Mutating a nanobody against a bacterial NUDIX domain-containing protein

Target, the NUDIX domain-containing protein: MIATKACPIVLHSRHGIVHILAFKHPAAGHQLVKGTIEHGESSPEAAIRELCEESGICDAHVVSDLGLWNASYQEQIWSFQLCESGAELPDEWTFETSDDGGHTFAFYWHPLQRDLPEQCHPLFQSALREVRVRIGALTRPA

Starting nanobody (both chains are numbered sequentially): QVQLVESGGGLVQPGRSLRLSCAASGYTLRFSLVAWYRQAPGKQRELVASILGAINTDYADSVKGRFTISRDNGKNTVYLQMNSLKPEDTAVYYCNVPLGDYWGQGTQVTVSS

Predicted structure:
Amino acid sequence: MIATKACPIVLHSRHGIVHILAFKHPAAGHQLVKGTIEHGESSPEAAIRELCEESGICDAHVVSDLGLWNASYQEQIWSFQLCESGAELPDEWTFETSDDGGHTFAFYWHPLQRDLPEQCHPLFQSALREVRVRIGALTRPA
Amino acid sequence: QVQLVESGGGLVQPGRSLRLSCAASGYTLRFSLVAWYRQAPGKQRELVASILGAINTDYADSVKGRFTISRDNGKNTVYLQMNSLKPEDTAVYYCNVPLGDYWGQGTQVTVSS
Repeated sequence: MIATKACPIVLHSRHGIVHILAFKHPAAGHQLVKGTIEHGESSPEAAIRELCEESGICDAHVVSDLGLWNASYQEQIWSFQLCESGAELPDEWTFETSDDGGHTFAFYWHPLQRDLPEQCHPLFQSALREVRVRIGALTRPA
Repeated sequence: QVQLVESGGGLVQPGRSLRLSCAASGYTLRFSLVAWYRQAPGKQRELVASILGAINTDYADSVKGRFTISRDNGKNTVYLQMNSLKPEDTAVYYCNVPLGDYWGQGTQVTVSS
């Protein structure tokens, strides 16, 4: 498989519970950060770039490659990249993007073990479930 | 299989320090949320501190500024440095990995004159 999308994964802990970075798109609902890998760009590079461009987290680095996932959607192959920020992040924030005519994304921390809230395209529910499995596998190699 | 082993507990006078250790086998702590809980007699188990990654730490209000959680990934071990101990810190302290619901056996900390 050859990756077409990069998905940066950022984790956070609150009250003993693992959370994952998510956001609400004003029209499309709840999502994970994801973007197209550009020509000549590696998956880790794309993940860091998309994280900065879509969320404003521009000091992150990749700490583990969680591998490729066939999303079975529009021929997308996602590369999951576990990232860590160099600095403490807020509990929530908004970020202005110029893509798709300009939108304000509302970022928050979502409990890793729970499905995303409605409204949410099934693609992102499936992605979250896949991330859940891969994080678990990272701590208990076969 | 997976084992979490706490050590470093004991009897100490108020104002003194202890360092607890949680060593893991069969599980890699580096990428996991690791927590310290404590339970005093007759009380519910409460979260004391947690660590995820390099900088993501959380502390109960009652221990902020006195306790520090840290990890040594080379030793697959998480620590709880407990300074300025008070009698109300007396409890059994447990190491926990919430993902997979793994718990150690606990280590007793007693702070008494």

All structures and effects described here were computed, not measured, and each outcome reflects how a predicted interface was rated.

1. The first round, G26M+D58E, was predicted to strengthen binding. In CDR2, D58 had hydrogen bonded to the backbone of target H15. Glutamate, longer by a methylene, kept that bond, reached the backbone of target G16 and lay against target R14, so the extra reach may have suited this turn. In CDR1, G26 had made no steady contact, and methionine only grazed target T139, R140 and P141. The two contributions could not be separated, and both mutations entered the parent sequence.

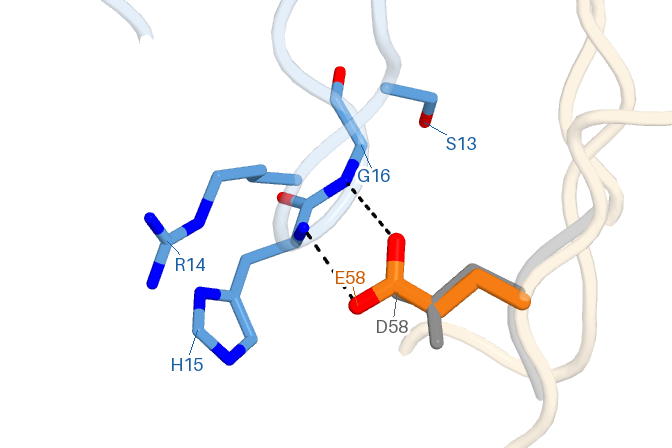
D58E beside target S13, R14, H15 and G16, with the old side chain in gray, the new one in orange and target residues in blue. Throughout, dashed lines are the polar contacts of just the one model drawn; a bond that most other predictions lack is treated as absent in the text.

2. With G53N+N56D, both in CDR2, the modelled interaction got stronger again. N53 rested against target E84, which glycine had hardly reached. N56 had hydrogen bonded to target H12, and D56 bonded to H12 and to both the side chain and backbone of target S13. A carboxylate is a good acceptor for such donors, which may explain part of the gain. Nearby contacts shifted too: binder F31 picked up target L82 and binder I55 picked up target S85, while binder S50 lost a hydrogen bond to target S13 and binder E58 traded its bond to target G16 for another to H15. Both mutations were carried forward.

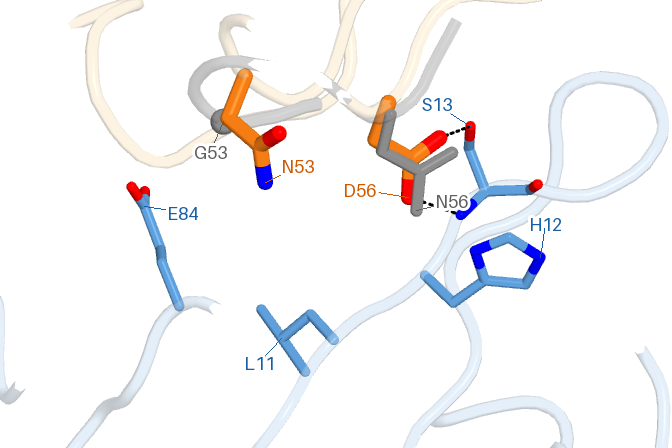
N56D and G53N with target L11, H12, S13 and E84.

3. F31D+N53G was expected to reduce affinity sharply, and the complex could no longer be modelled with confidence. In CDR1, F31 had filled a largely hydrophobic patch formed by target V63, S64, L82 and L138, where a small, charged aspartate would be costly to bury. N53G removed the side chain that met target E84, but earlier designs had bound in the models with glycine there, making F31D the likelier cause. The parent sequence was retained.

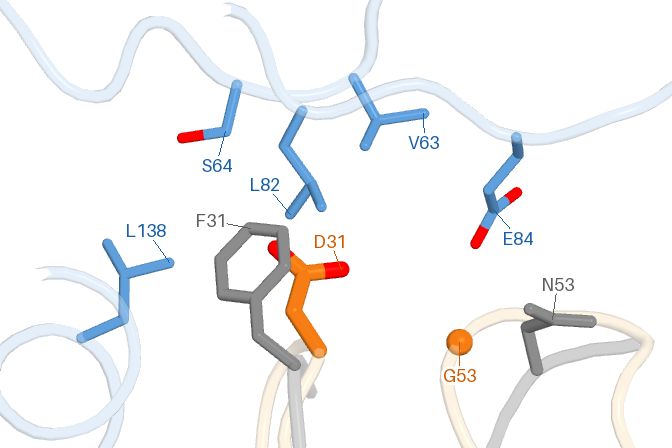
F31D and N53G with target V63, S64, L82, E84 and L138.

4. D56G+E58R was predicted to be strongly deleterious and gave no reliable binding mode. The two CDR2 carboxylates had supplied hydrogen bonds to target H12, S13 and H15. Glycine has no side chain to make them, and arginine replaces an acceptor with a donor while bringing positive charge close to target R14. Either could have disrupted this polar anchor, and neither was kept.

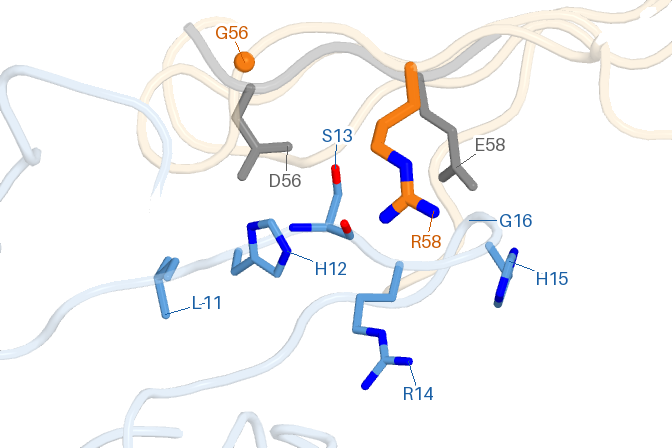
E58R and D56G, with the variant laid onto the earlier design's pose, near target L11 through G16.

5. The modelled interaction became much weaker with Y27K+S50V. In CDR1, Y27 had hydrogen bonded to target T139 and lain against T139 and R140. K27 instead made a backbone hydrogen bond with target R140 and touched target A142, while binder T28 lost its hold on T139. This suggested that CDR1 had slipped along the end of the target helix, and a new salt bridge from binder R30 to target E84 evidently did not compensate. In CDR2, V50 contacted target G16, whereas serine had only brushed S13. The pair was discarded.

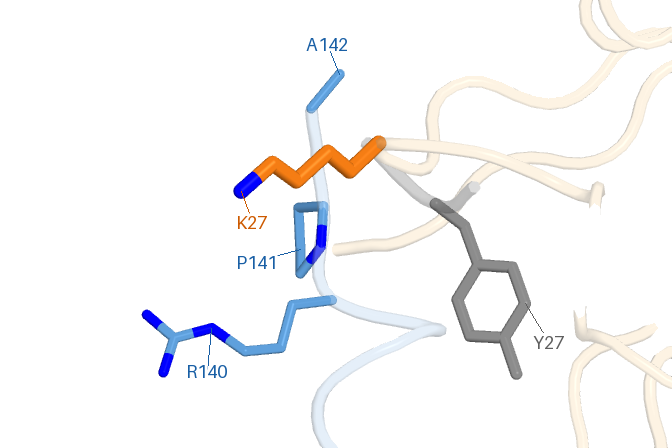
Y27K, with the old binder laid onto the new pose, beside target R140, P141 and A142.

6. T28S+T57I was expected to enhance affinity. S28 in CDR1 did what threonine had done, sitting against target T139 and sharing a backbone-to-backbone hydrogen bond with it, which needs no methyl group. Position 57 in CDR2 made no steady target contact as either residue. Elsewhere, L99 in CDR3 gained contact with target I135, while binder Y27 lost its hydrogen bond to T139, and both Y27 and binder Y102 let go of target R140. These contacts did not clearly explain the gain. The double mutant became the parent sequence.

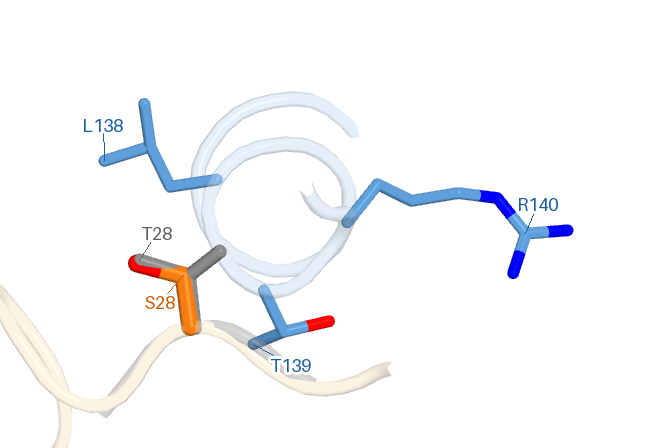
T28S beside target L138, T139 and R140.

7. L33W+I55W was expected to hurt badly, and no dependable complex emerged. L33 in CDR1 had nestled against target S13, G16, I17 and V18, and I55 in CDR2 had rested on target S85 and A87. Tryptophan is hydrophobic too, but its large, rigid ring probably did not fit at one or both sites. The parent sequence stood.

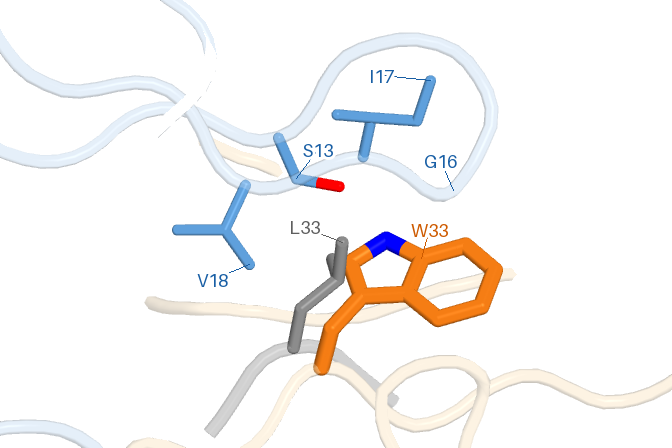
L33W with target S13, G16, I17 and V18.

8. L33A+L52F was predicted to weaken binding greatly. Of the surface that leucine had covered, A33 reached only target G16. In CDR2, L52 had contacted target L11 and H12; F52 kept L11 but shifted to target S13 and V18, partly taking over the vacated surface. Binder N53 and I55 lost target E84 and S85, respectively, and binder D56 lost a hydrogen bond to S13. Moving bulk from one position to the other appeared to unsettle CDR2, and the mutations were dropped.

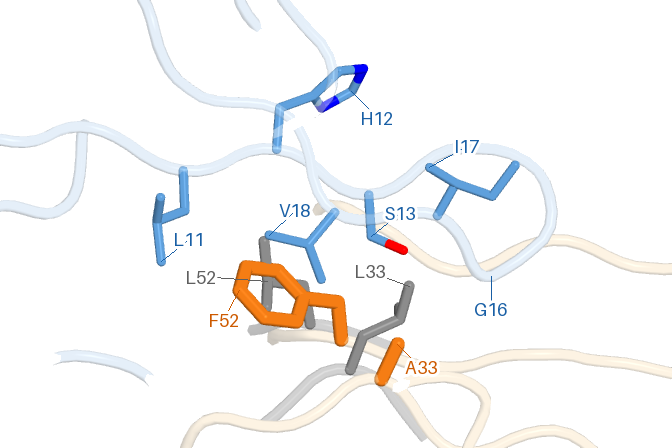
L52F and L33A with target L11, H12, S13, G16, I17 and V18.

9. A large loss of affinity was predicted for M26G+I55R. R55 gave up isoleucine's contacts with target S85 and A87, instead touching target G86 and hydrogen bonding to its backbone. An exposed hydrogen bond competes with water and may have been a poor exchange for compact nonpolar packing. The return to G26 removed only a glancing contact with target T139, though it may also have loosened CDR1. Binder L99 moved from target I135 to Q113. Neither mutation was adopted.

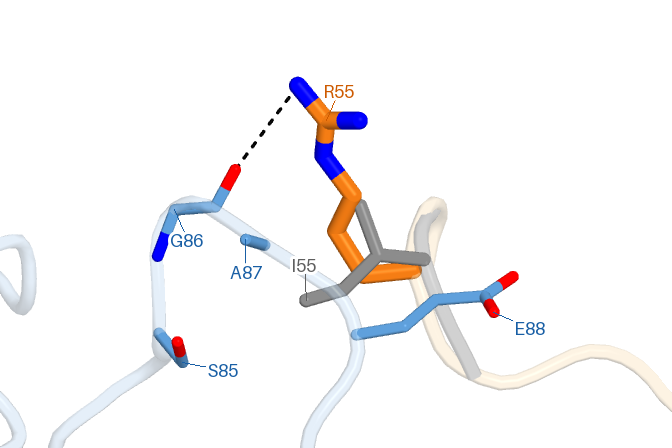
I55R beside target S85, G86, A87 and E88.

10. S28M+S50D was predicted to be highly deleterious. M28 preserved serine's backbone hydrogen bond and contact with target T139. D50 added hydrogen bonds to target S13 and the backbone of G16, where serine had made only a faint contact, and binder E58 gained target R14. The contacts therefore did not account for the result. One possibility was the cost of burying another carboxylate near binder D56 and E58, but methionine could not be cleared. The parent sequence was unchanged.

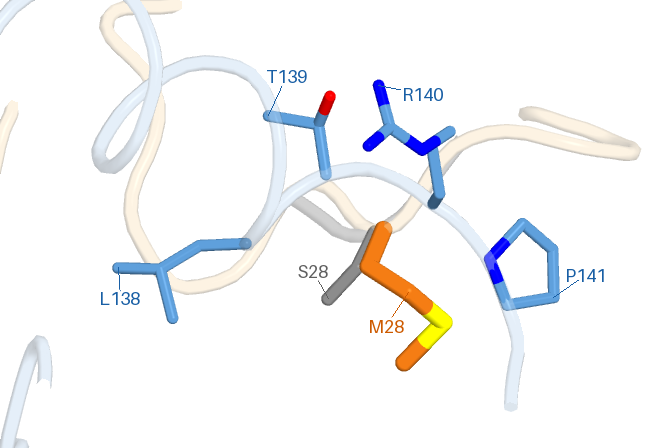
S28M beside target L138, T139, R140 and P141.

11. F31N+S32L, at adjacent CDR1 positions, was expected to reduce affinity. N31 retained target L82 but lost V63, S64 and L138. L32 leaned on target L138 and T139, where serine had scarcely touched T139, and binder L99 met target V18. These additions may have partly replaced the phenyl ring's hydrophobic contact. However, binder S28 lost its backbone bond and packing with T139, and binder D56 lost a bond to target S13. The variant was set aside.

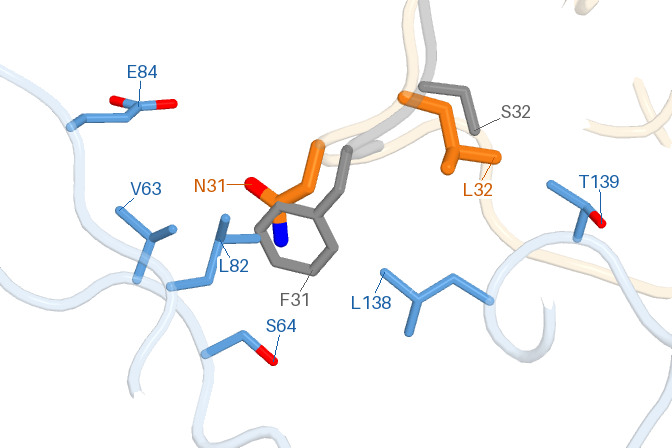
F31N and S32L with target V63, S64, L82, E84, L138 and T139.

12. With F31I+L99V the modelled interaction got far weaker, although both positions remained hydrophobic. I31 touched only target L138, leaving V63, S64 and L82 uncovered. In CDR3, the shorter V99 contacted target V18 instead of I135. Binder Y27 regained its hydrogen bond to target T139, to no apparent benefit. Greasiness alone seemed insufficient, with reach and shape probably mattering at one or both sites, and the parent sequence was kept.

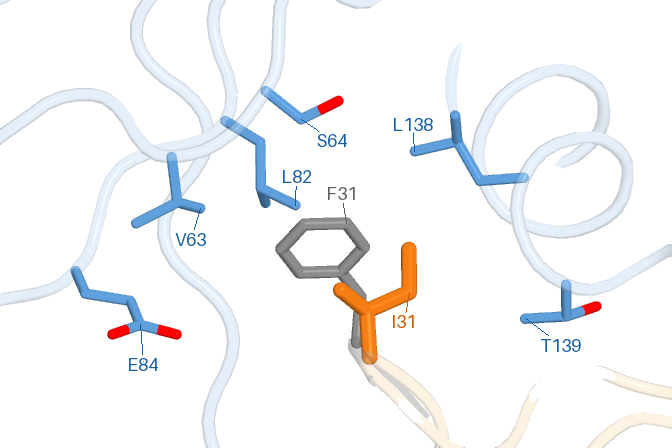
F31I with target V63, S64, L82, E84, L138 and T139.

13. S28P+F31G was predicted to weaken binding severely, leaving no trustworthy model of the complex. Proline lacks an amide hydrogen and restricts the backbone, so it could have disturbed the main-chain bond between binder position 28 and target T139. Glycine removed the entire ring that had covered target V63, S64, L82 and L138. Both CDR1 mutations were plausible causes, and both were abandoned.

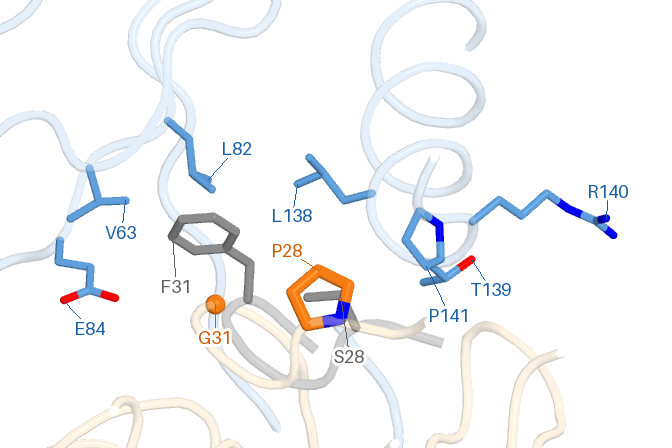
F31G and S28P with target V63, L82, E84, L138, T139, R140 and P141.

14. L52F+D56F was expected to hurt greatly, and the nanobody again found no convincing placement. L52 had sat against target L11 and H12, with D56 hydrogen bonding to H12 and S13. A phenyl ring at position 56 cannot make those bonds, and two new rings may have crowded this short stretch of target strand. The parent sequence remained as it was.

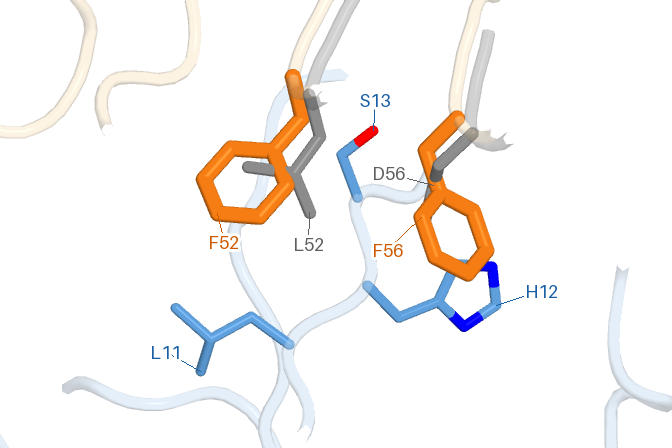
D56F and L52F beside target L11, H12 and S13.

15. For Y27F+E58G, the predicted effect was strongly deleterious. F27 lay against target T139 just as tyrosine had, and the deleted hydroxyl had no steady hydrogen bond to the target in the parent sequence. G58 lost glutamate's bond to the backbone of target H15 and made no lasting contact. That pointed to E58G as the main cause, although it was not tested alone. Neither change was retained.

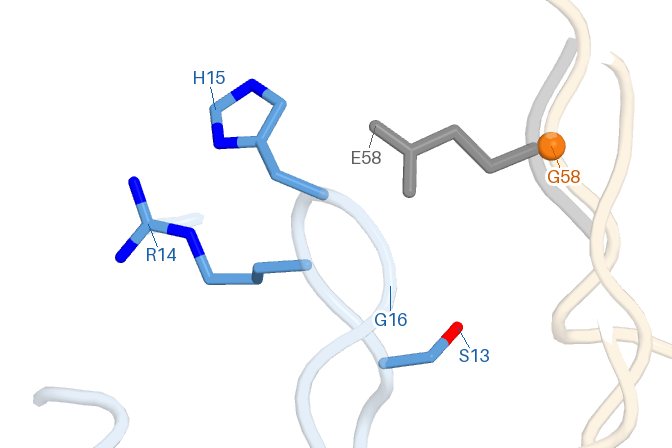
E58G beside target S13, R14, H15 and G16.

16. L33I+N53L was expected to reduce affinity substantially. I33 touched the same target residues as leucine, S13, G16, I17 and V18, and L53 still met target E84. The surroundings changed, however: the backbones of binder A54 and I55 bonded to E84, while I55 lost target S85, binder D56 lost a bond to target S13 and binder L99 lost target I135. Branching closer to the backbone at position 33, or a nonpolar side chain beside the target's carboxylate, may have shifted the fit. The pair was not carried forward.

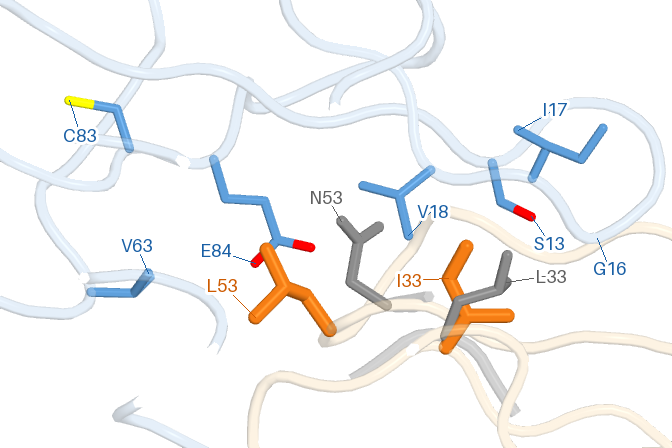
L33I and N53L with target S13, G16, I17, V18, V63, C83 and E84.

The best design overall came from round 6 and carried G26M+T28S+G53N+N56D+T57I+D58E. Its interface was modelled with confidence, and it was predicted to bind far more strongly than the starting nanobody.

Final sequence: QVQLVESGGGLVQPGRSLRLSCAASMYSLRFSLVAWYRQAPGKQRELVASILNAIDIEYADSVKGRFTISRDNGKNTVYLQMNSLKPEDTAVYYCNVPLGDYWGQGTQVTVSS

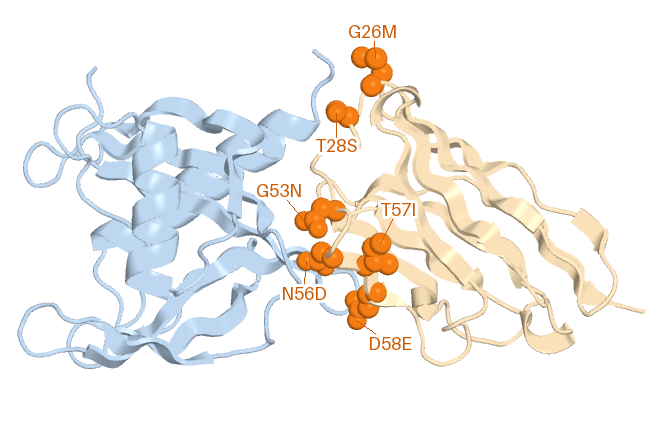
The whole final complex, with the target in pale blue, the binder in pale orange and the side chains that differ from the start as orange spheres.

The predictions favor a binder that combines closely fitted hydrophobic contacts with a polar anchor, though paired mutations leave each individual preference an inference. On the hydrophobic side, they favor phenylalanine at binder position 31 over target V63, S64, L82 and L138, and leucine at 33 over target S13 and G16 to V18. Medium-sized aliphatic residues support these: binder L52 on target L11 and H12, binder I55 on target S85 and A87, and binder L99 on target I135. Framework L47, never varied, rests on target H15.

For the anchor, the models favor short acceptors facing the target's H12 to H15 segment, with aspartate at binder position 56 and glutamate at 58, plus a polar asparagine at 53 beside target E84. At target T139, they favor binder Y27 alongside a serine at 28 whose backbone is free to hydrogen bond. They argue against shrinking F31 or making it polar, resizing L33, putting bulky residues at 52 or 55, stripping or reversing the charges at 56 and 58, and introducing lysine at 27 or proline at 28. Serine remains the safer choice at binder position 50, since extra contacts there did not come with stronger predicted binding.